User: The target is an HPt domain-containing protein from Robiginitomaculaceae: MNTQAIDFEHLNTYLGGEVSLIAEVFGLFKNQVEMWSKMMNADADDDSWASVMHSLKGSARAVGAARLAGLCAHGEELVGASNSPIRRAAHIDEIRFEIDRALIEIGRWEYRQTLASMRSGA
The starting binder is a nanobody, numbered sequentially along its chain: QVQLQESGGGLVQAGGSLRLSCVASGRTFSNPNTVWFRQAPGKERKFVAAIILGLPYYAESVKGRFTISRDNAKNTVHLQMNSLKPEDTAVYYCHSLDLDTDEQYWGKGTQVTVSS

In silico complex, binder last:
């Protein structure tokens, strides 16, 4: 099981190792998960539910949060005959836990960049 | 398999313009994050411009001169390069991450040469 919430190698590959671009992507992620977390609603109609799951999935992939992205992809399937507010509510709890893990790892990364900046005098 | 193709490079005089295109061949990208990089001879590949979650980003050296855009109908990302300088001479590469499939793809690059 992958215990890391953020796949930094995946990020570095597609962003070319550009620290400033990675920082922008992390800032976008924080804003987007805050917004989409507020919109998660187990009782939403299928289109609204799926749209929020889809948007969170994209945000997760943009930062290399593969486990979060997988949860959101499974959440997209909780529609139609598979629509169950109880299952959706449990799924929201799992998603919130993974968002928190990702935010913690992003915070650790940001702190390391701050320390590196102080050492170099940049 | 999806591959990216860059085009629109060439030789141009300083102050001129070029429009680069990055297009997927094969499948259509459904939700891409696309990054343009450039690499001058003997130098590291450097970020130029990107569309990340639908928003444009630019390296400081190109702000106000370059514009990145996406044509969803043609599944193409463009880089409009105006007021070109000799310092912009490089091979330009595009790279895409498809947010729906998590697949990453690189282009082969297109040469841009800006003469003084």
């Amino acid at each position: 099981m992958n215990t890391q919430a953020i796949d930094f190698e995946h990020l570095n590959t597609y962003l070319g190792g550009e620290v400033s671009l990675i920082a922008e992507v992390f800032g976008l992620f924080k804003n987007q998960v805050e917004m989409w977390s507020k919109m998660m609603n187990a009782d939403a109609d299928d289109d609204s539910w799926a749209s929020v799951m889809h948007s969170l999935k994209g945000s997760a992939r943009a930062v290399g949060a593969a486990r979060l992205a997988g949860l959101c992809a499974h959440g997209e399937e909780l529609v139609g005959a598979s629509n169950s507010p109880i299952r959706r509510a449990a799924h929201i709890d799992e998603i919130r836990f993974e968002i928190d893990r990702a935010l913690i790892e992003i915070g650790r990364w940001e702190y390391r960049q701050t320390l590196a900046s102080m050492r170099s005098g940049a | 398999q999806v591959q990216l193709q860059e085009s629109g490079g060439g030789l141009v005089q300083a102050g001129g313009s070029l429009r680069l295109s990055c297009v997927a061949s094969g499948r259509t990208f459904s939700n891409p994050n696309t990054v343009w990089f450039r690499q001058a001879p003997g130098k590291e590949r450097k970020f130029v411009a990107a569309i990340i979650l639908g928003l444009p980003y630019y390296a400081e050296s190109v702000k106000g001169r370059f514009t990145i855009s996406r044509d969803n109908a043609k599944n193409t990302v463009h880089l409009q390069m105006n007021s070109l300088k000799p310092e912009d001479t490089a091979v330009y590469y595009c790279h895409s991450l498809d947010l729906d499939t998590d697949e990453q793809y690189w282009g082969k690059g297109t040469q841009v040469t800006v003469s003084s």
Where do they meet?

Model: On a mostly helical target surface that includes His10, Tyr14, Leu15, Leu21, Val25, Leu28 and the stretch from Lys57 to Ala62. All structures and outcomes here are computed, not measured.

User: The first step is Leu99→Lys + Asp100→Gln in the binder's CDR3. Both old residues make backbone hydrogen bonds with target Arg61, and Leu99 also rests against it and Gly58. Would this improve our hit?

Model: No, a large predicted setback, with no reliable pose. Adding positive charge and removing negative charge beside an arginine probably hurts.

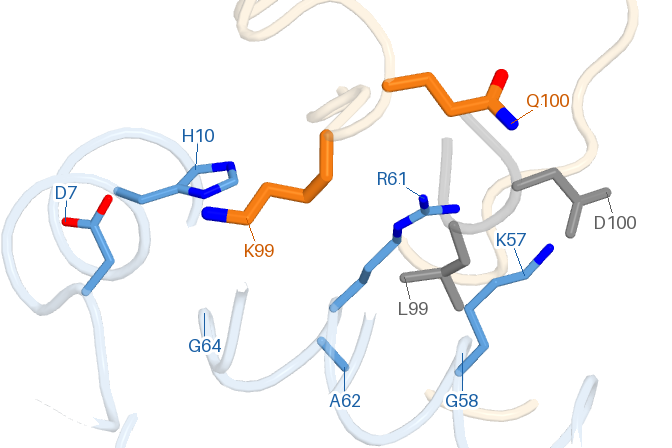
Leu99→Lys + Asp100→Gln overlaid on the starting pose near target Lys57 and Arg61, with old side chains gray, new ones orange and target residues blue. The close-ups each come from a single predicted structure, whose polar contacts are dashed; some don't hold up in repeat predictions, and the text doesn't count them.

User: Would Asp100→Ala alone, at that Arg61 contact, give me a better binder?

Model: No, a much worse one in the prediction, without a dependable placement. Alanine keeps its backbone, so the acidic side chain seems to matter.

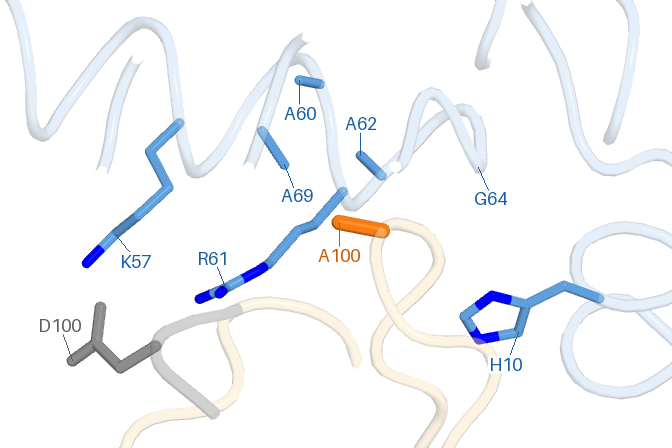
Asp100→Ala overlaid on the starting pose near target Lys57 and Arg61.

User: Classify Val35→Leu + Leu55→Ala. Val35 in CDR1 grazes target Tyr14 and Leu15; Leu55 in CDR2 lies against target Leu28.

Model: Predicted affinity-reducing. Leu35 packs against both its neighbors and binder Asp100 gains a hydrogen bond to target His54, but Ala55 loses Leu28 and binder His95 leaves Tyr14. Shrinking position 55 may be the larger cost.

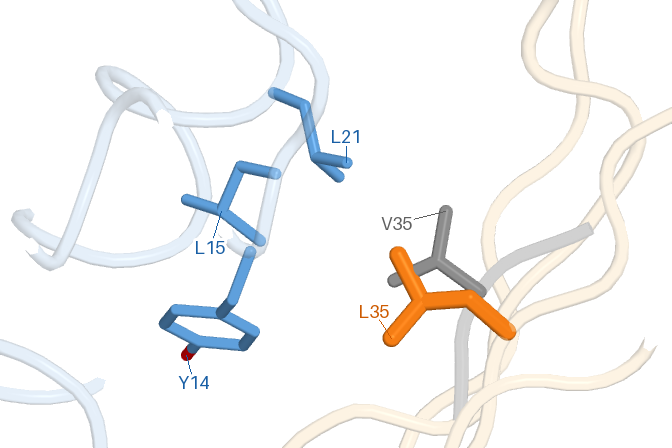
Val35→Leu with target Tyr14, Leu15 and Leu21.

User: Does Leu53→Asp + Thr101→Gln weaken or strengthen association? Leu53 in CDR2 contacts target Leu28, Ser59 and Ala62; Thr101 in CDR3 brushes Arg61.

Model: It weakens modelled association greatly, leaving the pose uncertain. Burying a charge in a largely nonpolar patch is the likelier cause.

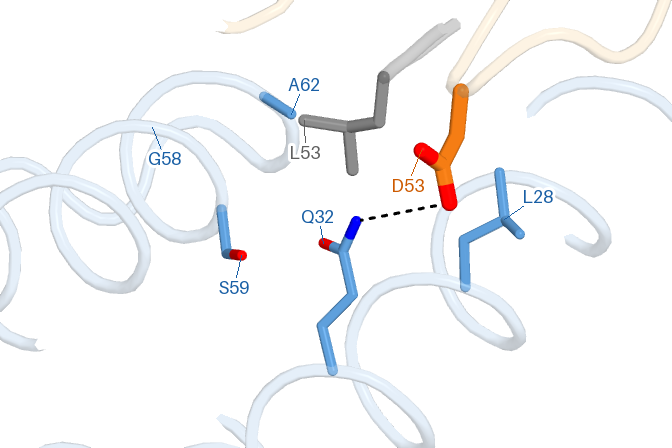
Leu53→Asp with target Leu28, Ser59 and Ala62.

User: Does Leu99→Phe + Gln104→Trp bind less or more avidly? Leu99 meets target Gly58 and Arg61; Gln104 in CDR3 hydrogen-bonds to target His10.

Model: Far less avidly, by prediction, and no convincing complex emerges. Either ring could be too bulky.

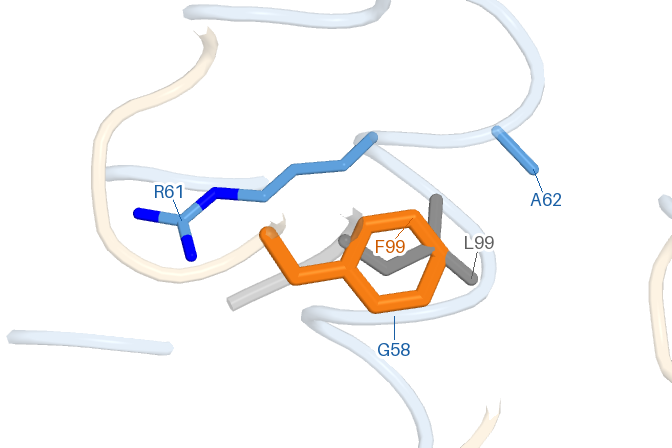
Leu99→Phe with target Gly58, Arg61 and Ala62.

User: Would Tyr57→Arg + Leu99→Tyr improve our hit? Tyr57 in CDR2 covers target Leu21 and Glu24, while Leu99 sits on Gly58 and Arg61.

Model: No, a large computed setback, with no trustworthy pose. Arginine may cover Leu21 poorly, or tyrosine may crowd Gly58.

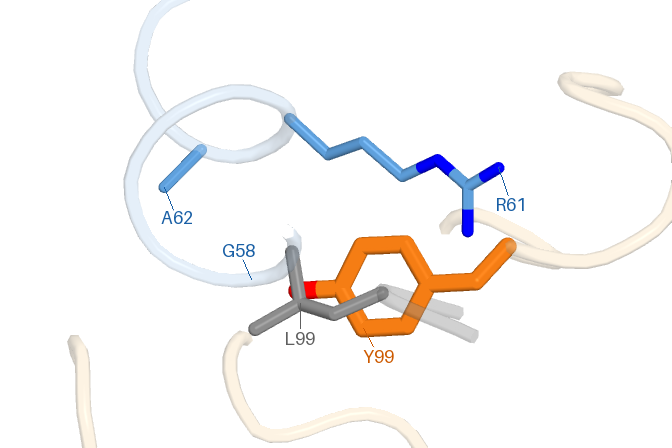
Leu99→Tyr overlaid on the starting pose near target Gly58 and Arg61.

User: Would ordering Leu55→Phe, where the leucine touches target Leu28, give me a better binder?

Model: Yes, a better predicted binder, and it becomes the current lead. Phe55 keeps Leu28, probably covering it more broadly, and binder Gln104 adds a hydrogen bond to the target's His10 backbone.

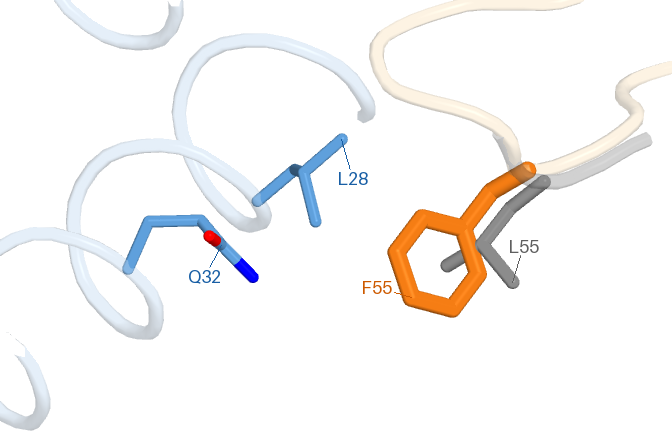
Leu55→Phe with target Leu28 and Gln32.

User: Classify Ile52→Phe + Leu99→Gln. Ile52 in CDR2 now contacts target Tyr14, Val25 and Leu28; Leu99 packs and hydrogen-bonds with Arg61.

Model: Strongly affinity-reducing in the model, which finds no firm pose. Phenylalanine may overfill a snug space, or glutamine may pack less well than leucine.

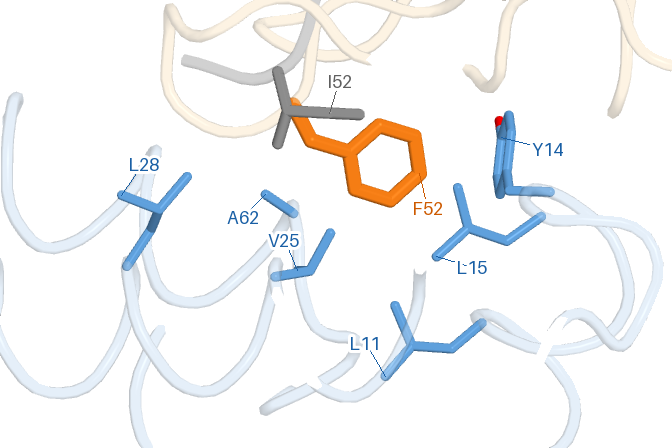
Ile52→Phe with target Tyr14, Val25 and Leu28.

User: Does Gln104→Ala weaken or strengthen association? The glutamine hydrogen-bonds to target His10 and leans on it and Tyr14.

Model: It weakens predicted association. Ala104 makes no lasting contact, and binder Val35 loses Tyr14. Alanine is probably too short to reach this helix.

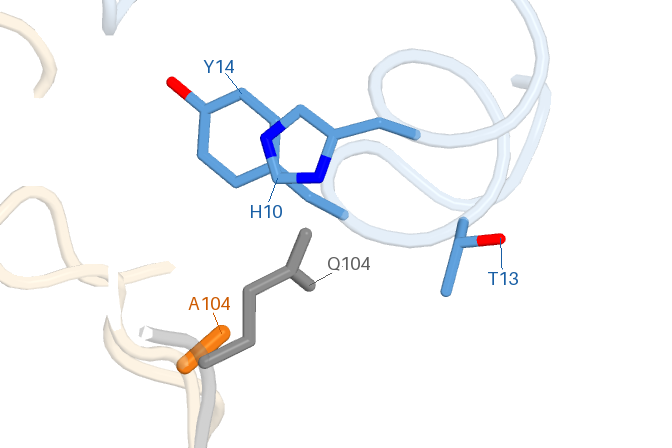
Gln104→Ala with target His10, Thr13 and Tyr14.

User: Does Val35→Asp bind less or more avidly? The valine rests on target Tyr14.

Model: Far less avidly, the model suggests, with no settled pose. A carboxylate would likely shed water here without finding a compensating charge.

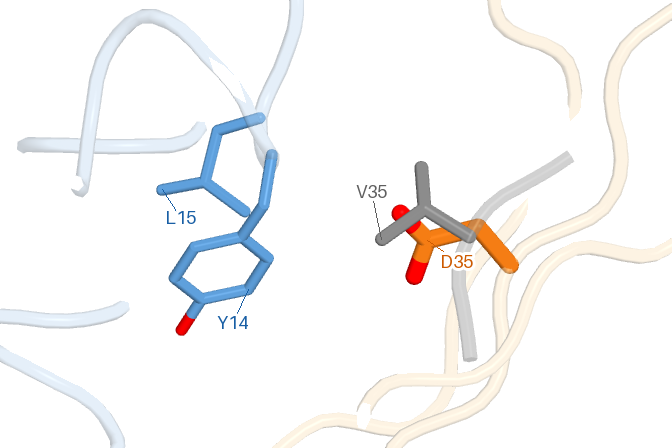
Val35→Asp with target Tyr14 and Leu15.

User: Would Phe55→Tyr, changing the ring against target Leu28, improve our hit?

Model: No, a lateral change in the prediction, so Phe55 stays. Tyr55 holds Leu28, though binder Tyr57 loses it. The hydroxyl apparently adds little.

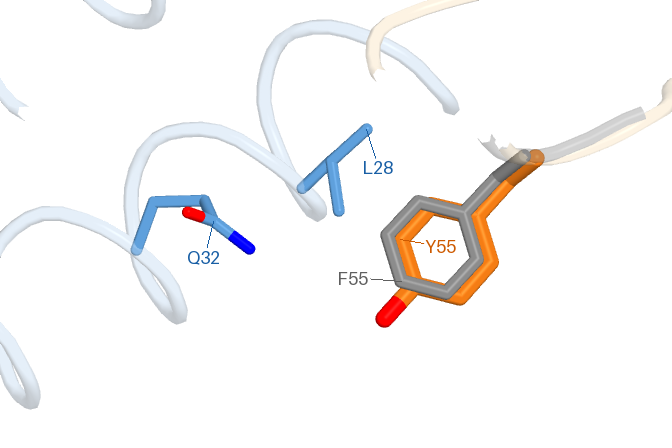
Phe55→Tyr with target Leu28 and Gln32.

User: Would Tyr57→Phe + Gln104→Leu give me a better binder? Tyr57 spans target Leu21, Glu24 and Leu28; Gln104 bonds to His10 and touches Tyr14.

Model: Yes, a better predicted binder, now the current lead. Phe57 keeps all three partners, and Leu104 trades hydrogen bonds for packing on target Thr13 and Tyr14. Binder Phe47 gains a backbone hydrogen bond with target Glu18, while binder Val35 and His95 lose Tyr14. Nonpolar coverage may explain the gain, but neither replacement is isolated.

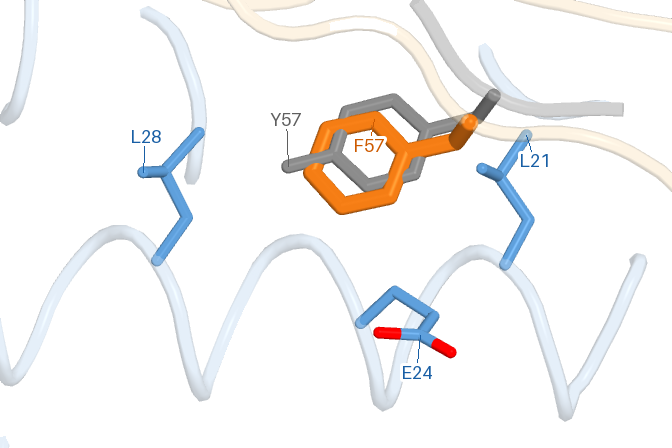
Tyr57→Phe with target Leu21, Glu24 and Leu28.

User: Classify Ile52→Thr + Phe55→Trp. Both old residues touch target Leu28, and Ile52 also meets Val25.

Model: Sharply affinity-reducing, as computed, with no credible pose. Threonine may be too small and polar, or tryptophan too large.

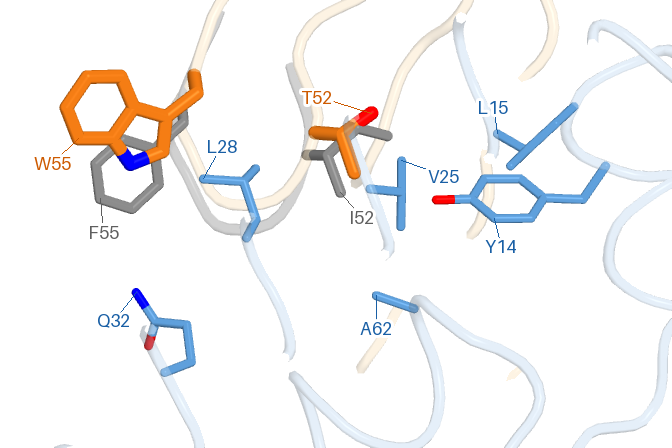
Ile52→Thr + Phe55→Trp with target Val25, Leu28 and Gln32.

User: Does Asn33→Leu + Leu97→Trp weaken or strengthen association? Asn33 in CDR1 skims target Tyr14 and Ala62; Leu97 in CDR3 presses on Tyr14.

Model: It greatly weakens predicted association. Yet Leu33 packs on Tyr14 and Ala62, Trp97 reaches His10, Tyr14 and Arg61, and binder Leu99 gains packing on Arg61. In the binder's framework, Phe37 loses target Gly16 and Phe47 its Glu18 bond. Added bulk may shift the binder, though these contacts hardly explain so large a drop.

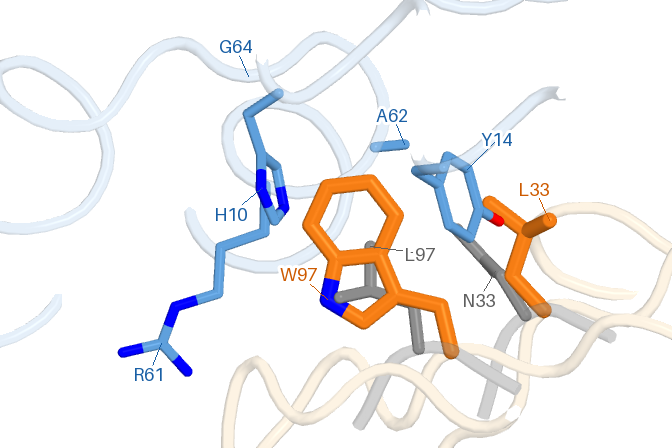
Asn33→Leu + Leu97→Trp with target His10, Tyr14, Arg61 and Ala62.

User: Does Leu53→Ile + Asp100→Leu bind less or more avidly? Leu53 bridges target Leu28, Gly58, Ser59 and Ala62; Asp100 has its backbone bond with Arg61.

Model: Far less avidly, by prediction. Ile53 touches only target Leu28 and Gln32, Leu100 scarcely meets Arg61, and binder Asp102 loses Arg61 too. Both altered branching and lost charge could contribute.

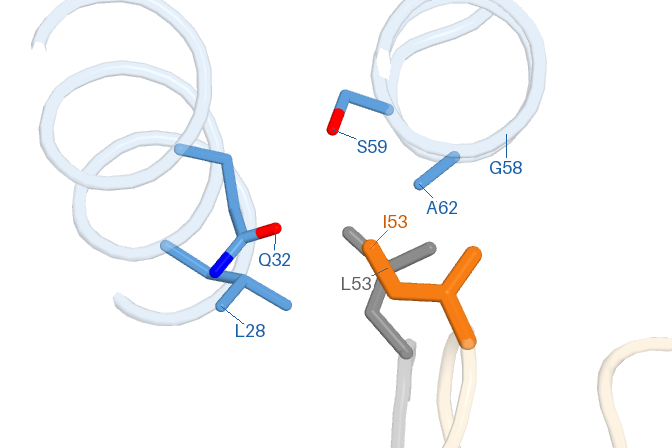
Leu53→Ile with target Leu28, Gln32, Gly58 and Ala62.

User: Would Ser30→Gly improve our hit? This CDR1 serine has no consistent target contact.

Model: No, the predicted change is lateral, and Ser30 stays. Glycine makes no regular contact either, which probably explains it.

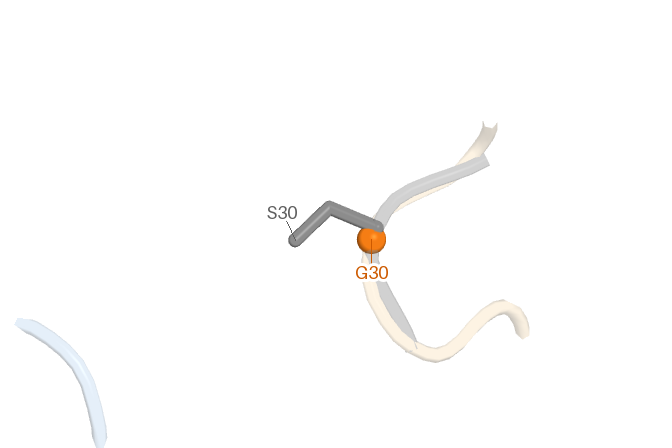
Ser30→Gly, with no target residue close enough to draw.

User: Would Pro32→Leu + Val35→Leu give me a better binder? Pro32 in CDR1 has no stable target contact; Val35 only grazes target Tyr14, Leu15 and Leu21.

Model: Yes, a better predicted binder, which becomes the current lead. Leu35 packs on Tyr14 and Leu15, while Leu32 stays clear of the target. Binder His95 gains a hydrogen bond to Tyr14's backbone, and Leu97 and Leu99 pack on target Arg61, though binder Phe47 loses its Glu18 bond and Ile52 loses Leu28. Leu35 may fill a gap, which would point to Ala55 as the earlier problem, but removing proline could also help the loop.

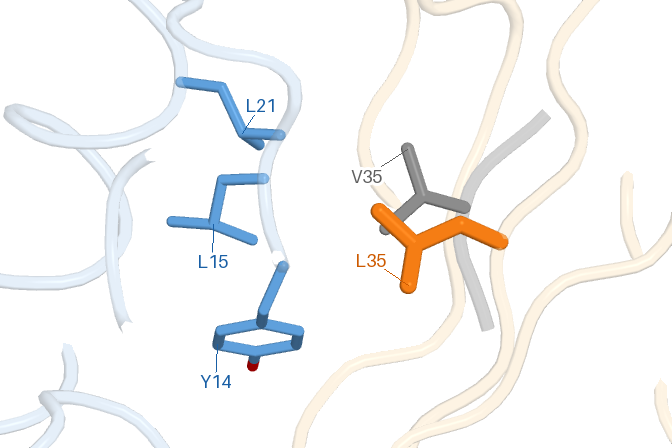
Val35→Leu with target Tyr14, Leu15 and Leu21.

User: Classify Asp100→Trp + Thr101→Gln. Asp100 now forms a salt bridge with target Lys57 besides its Arg61 bond; Thr101 makes no lasting contact.

Model: Strongly affinity-reducing in the prediction. Trp100 keeps the backbone bond but loses the salt bridge, and Gln101 finds no partner. Binder Leu97, Leu99 and Asp102 lose their respective contacts with target Arg61, Gly58 and His10. The aspartate probably anchors this loop.

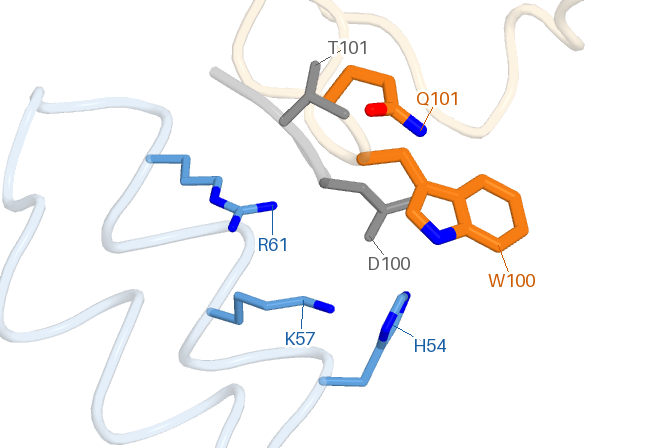
Asp100→Trp + Thr101→Gln with target His54, Lys57 and Arg61.

User: Does Leu53→Val + Phe57→Trp weaken or strengthen association? Leu53 contacts target Leu28, Gly58, Ser59 and Ala62; Phe57 covers Leu21, Glu24 and Leu28.

Model: It weakens modelled association greatly. Val53 loses steady contact altogether, and Trp57 gives up Leu21. Valine seems too short, and tryptophan may fit poorly.

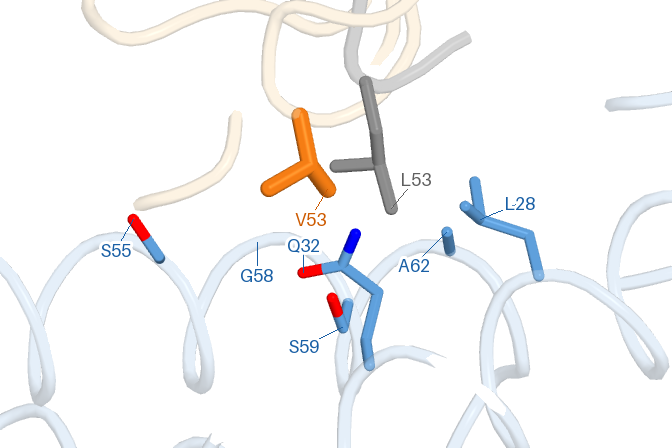
Leu53→Val with target Leu28, Gly58, Ser59 and Ala62.

User: Which design is best overall, and what does this target want?

Model: The best carries Pro32→Leu + Val35→Leu + Leu55→Phe + Tyr57→Phe + Gln104→Leu. It is predicted to bind far better than the start, with a confidently modelled interface: QVQLQESGGGLVQAGGSLRLSCVASGRTFSNLNTLWFRQAPGKERKFVAAIILGFPFYAESVKGRFTISRDNAKNTVHLQMNSLKPEDTAVYYCHSLDLDTDELYWGKGTQVTVSS

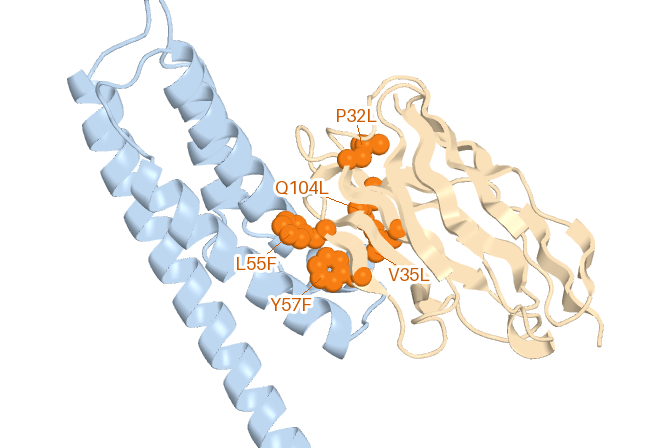
The final complex, target pale blue and binder pale orange, with side chains that differ from the start as orange spheres.

The predictions favor nonpolar side chains of well-matched size. On the target's Leu21, Val25 and Leu28 patch, that means binder Ile52, Phe57 and phenylalanine or tyrosine at 55, with Leu53 reaching across to target Gly58, Ser59 and Ala62. Around target Tyr14, they favor binder leucines at 35, 97 and 104, alongside hydrogen bonds from Asn33 and His95. Framework Phe37 and Phe47, never varied, cover target Leu15 through Leu21.

At the target's basic Lys57 and Arg61, they favor keeping binder Leu99 and Asp100. They disfavor losing that acid, placing one at 35 or 53, and shrinking 53, 55 or 104. Every variant adding tryptophan also fares far worse, although each carries a second replacement. Only the effects of single replacements at 30, 35, 55, 100 and 104 are isolated; the other preferences are inferred from pairs and contacts.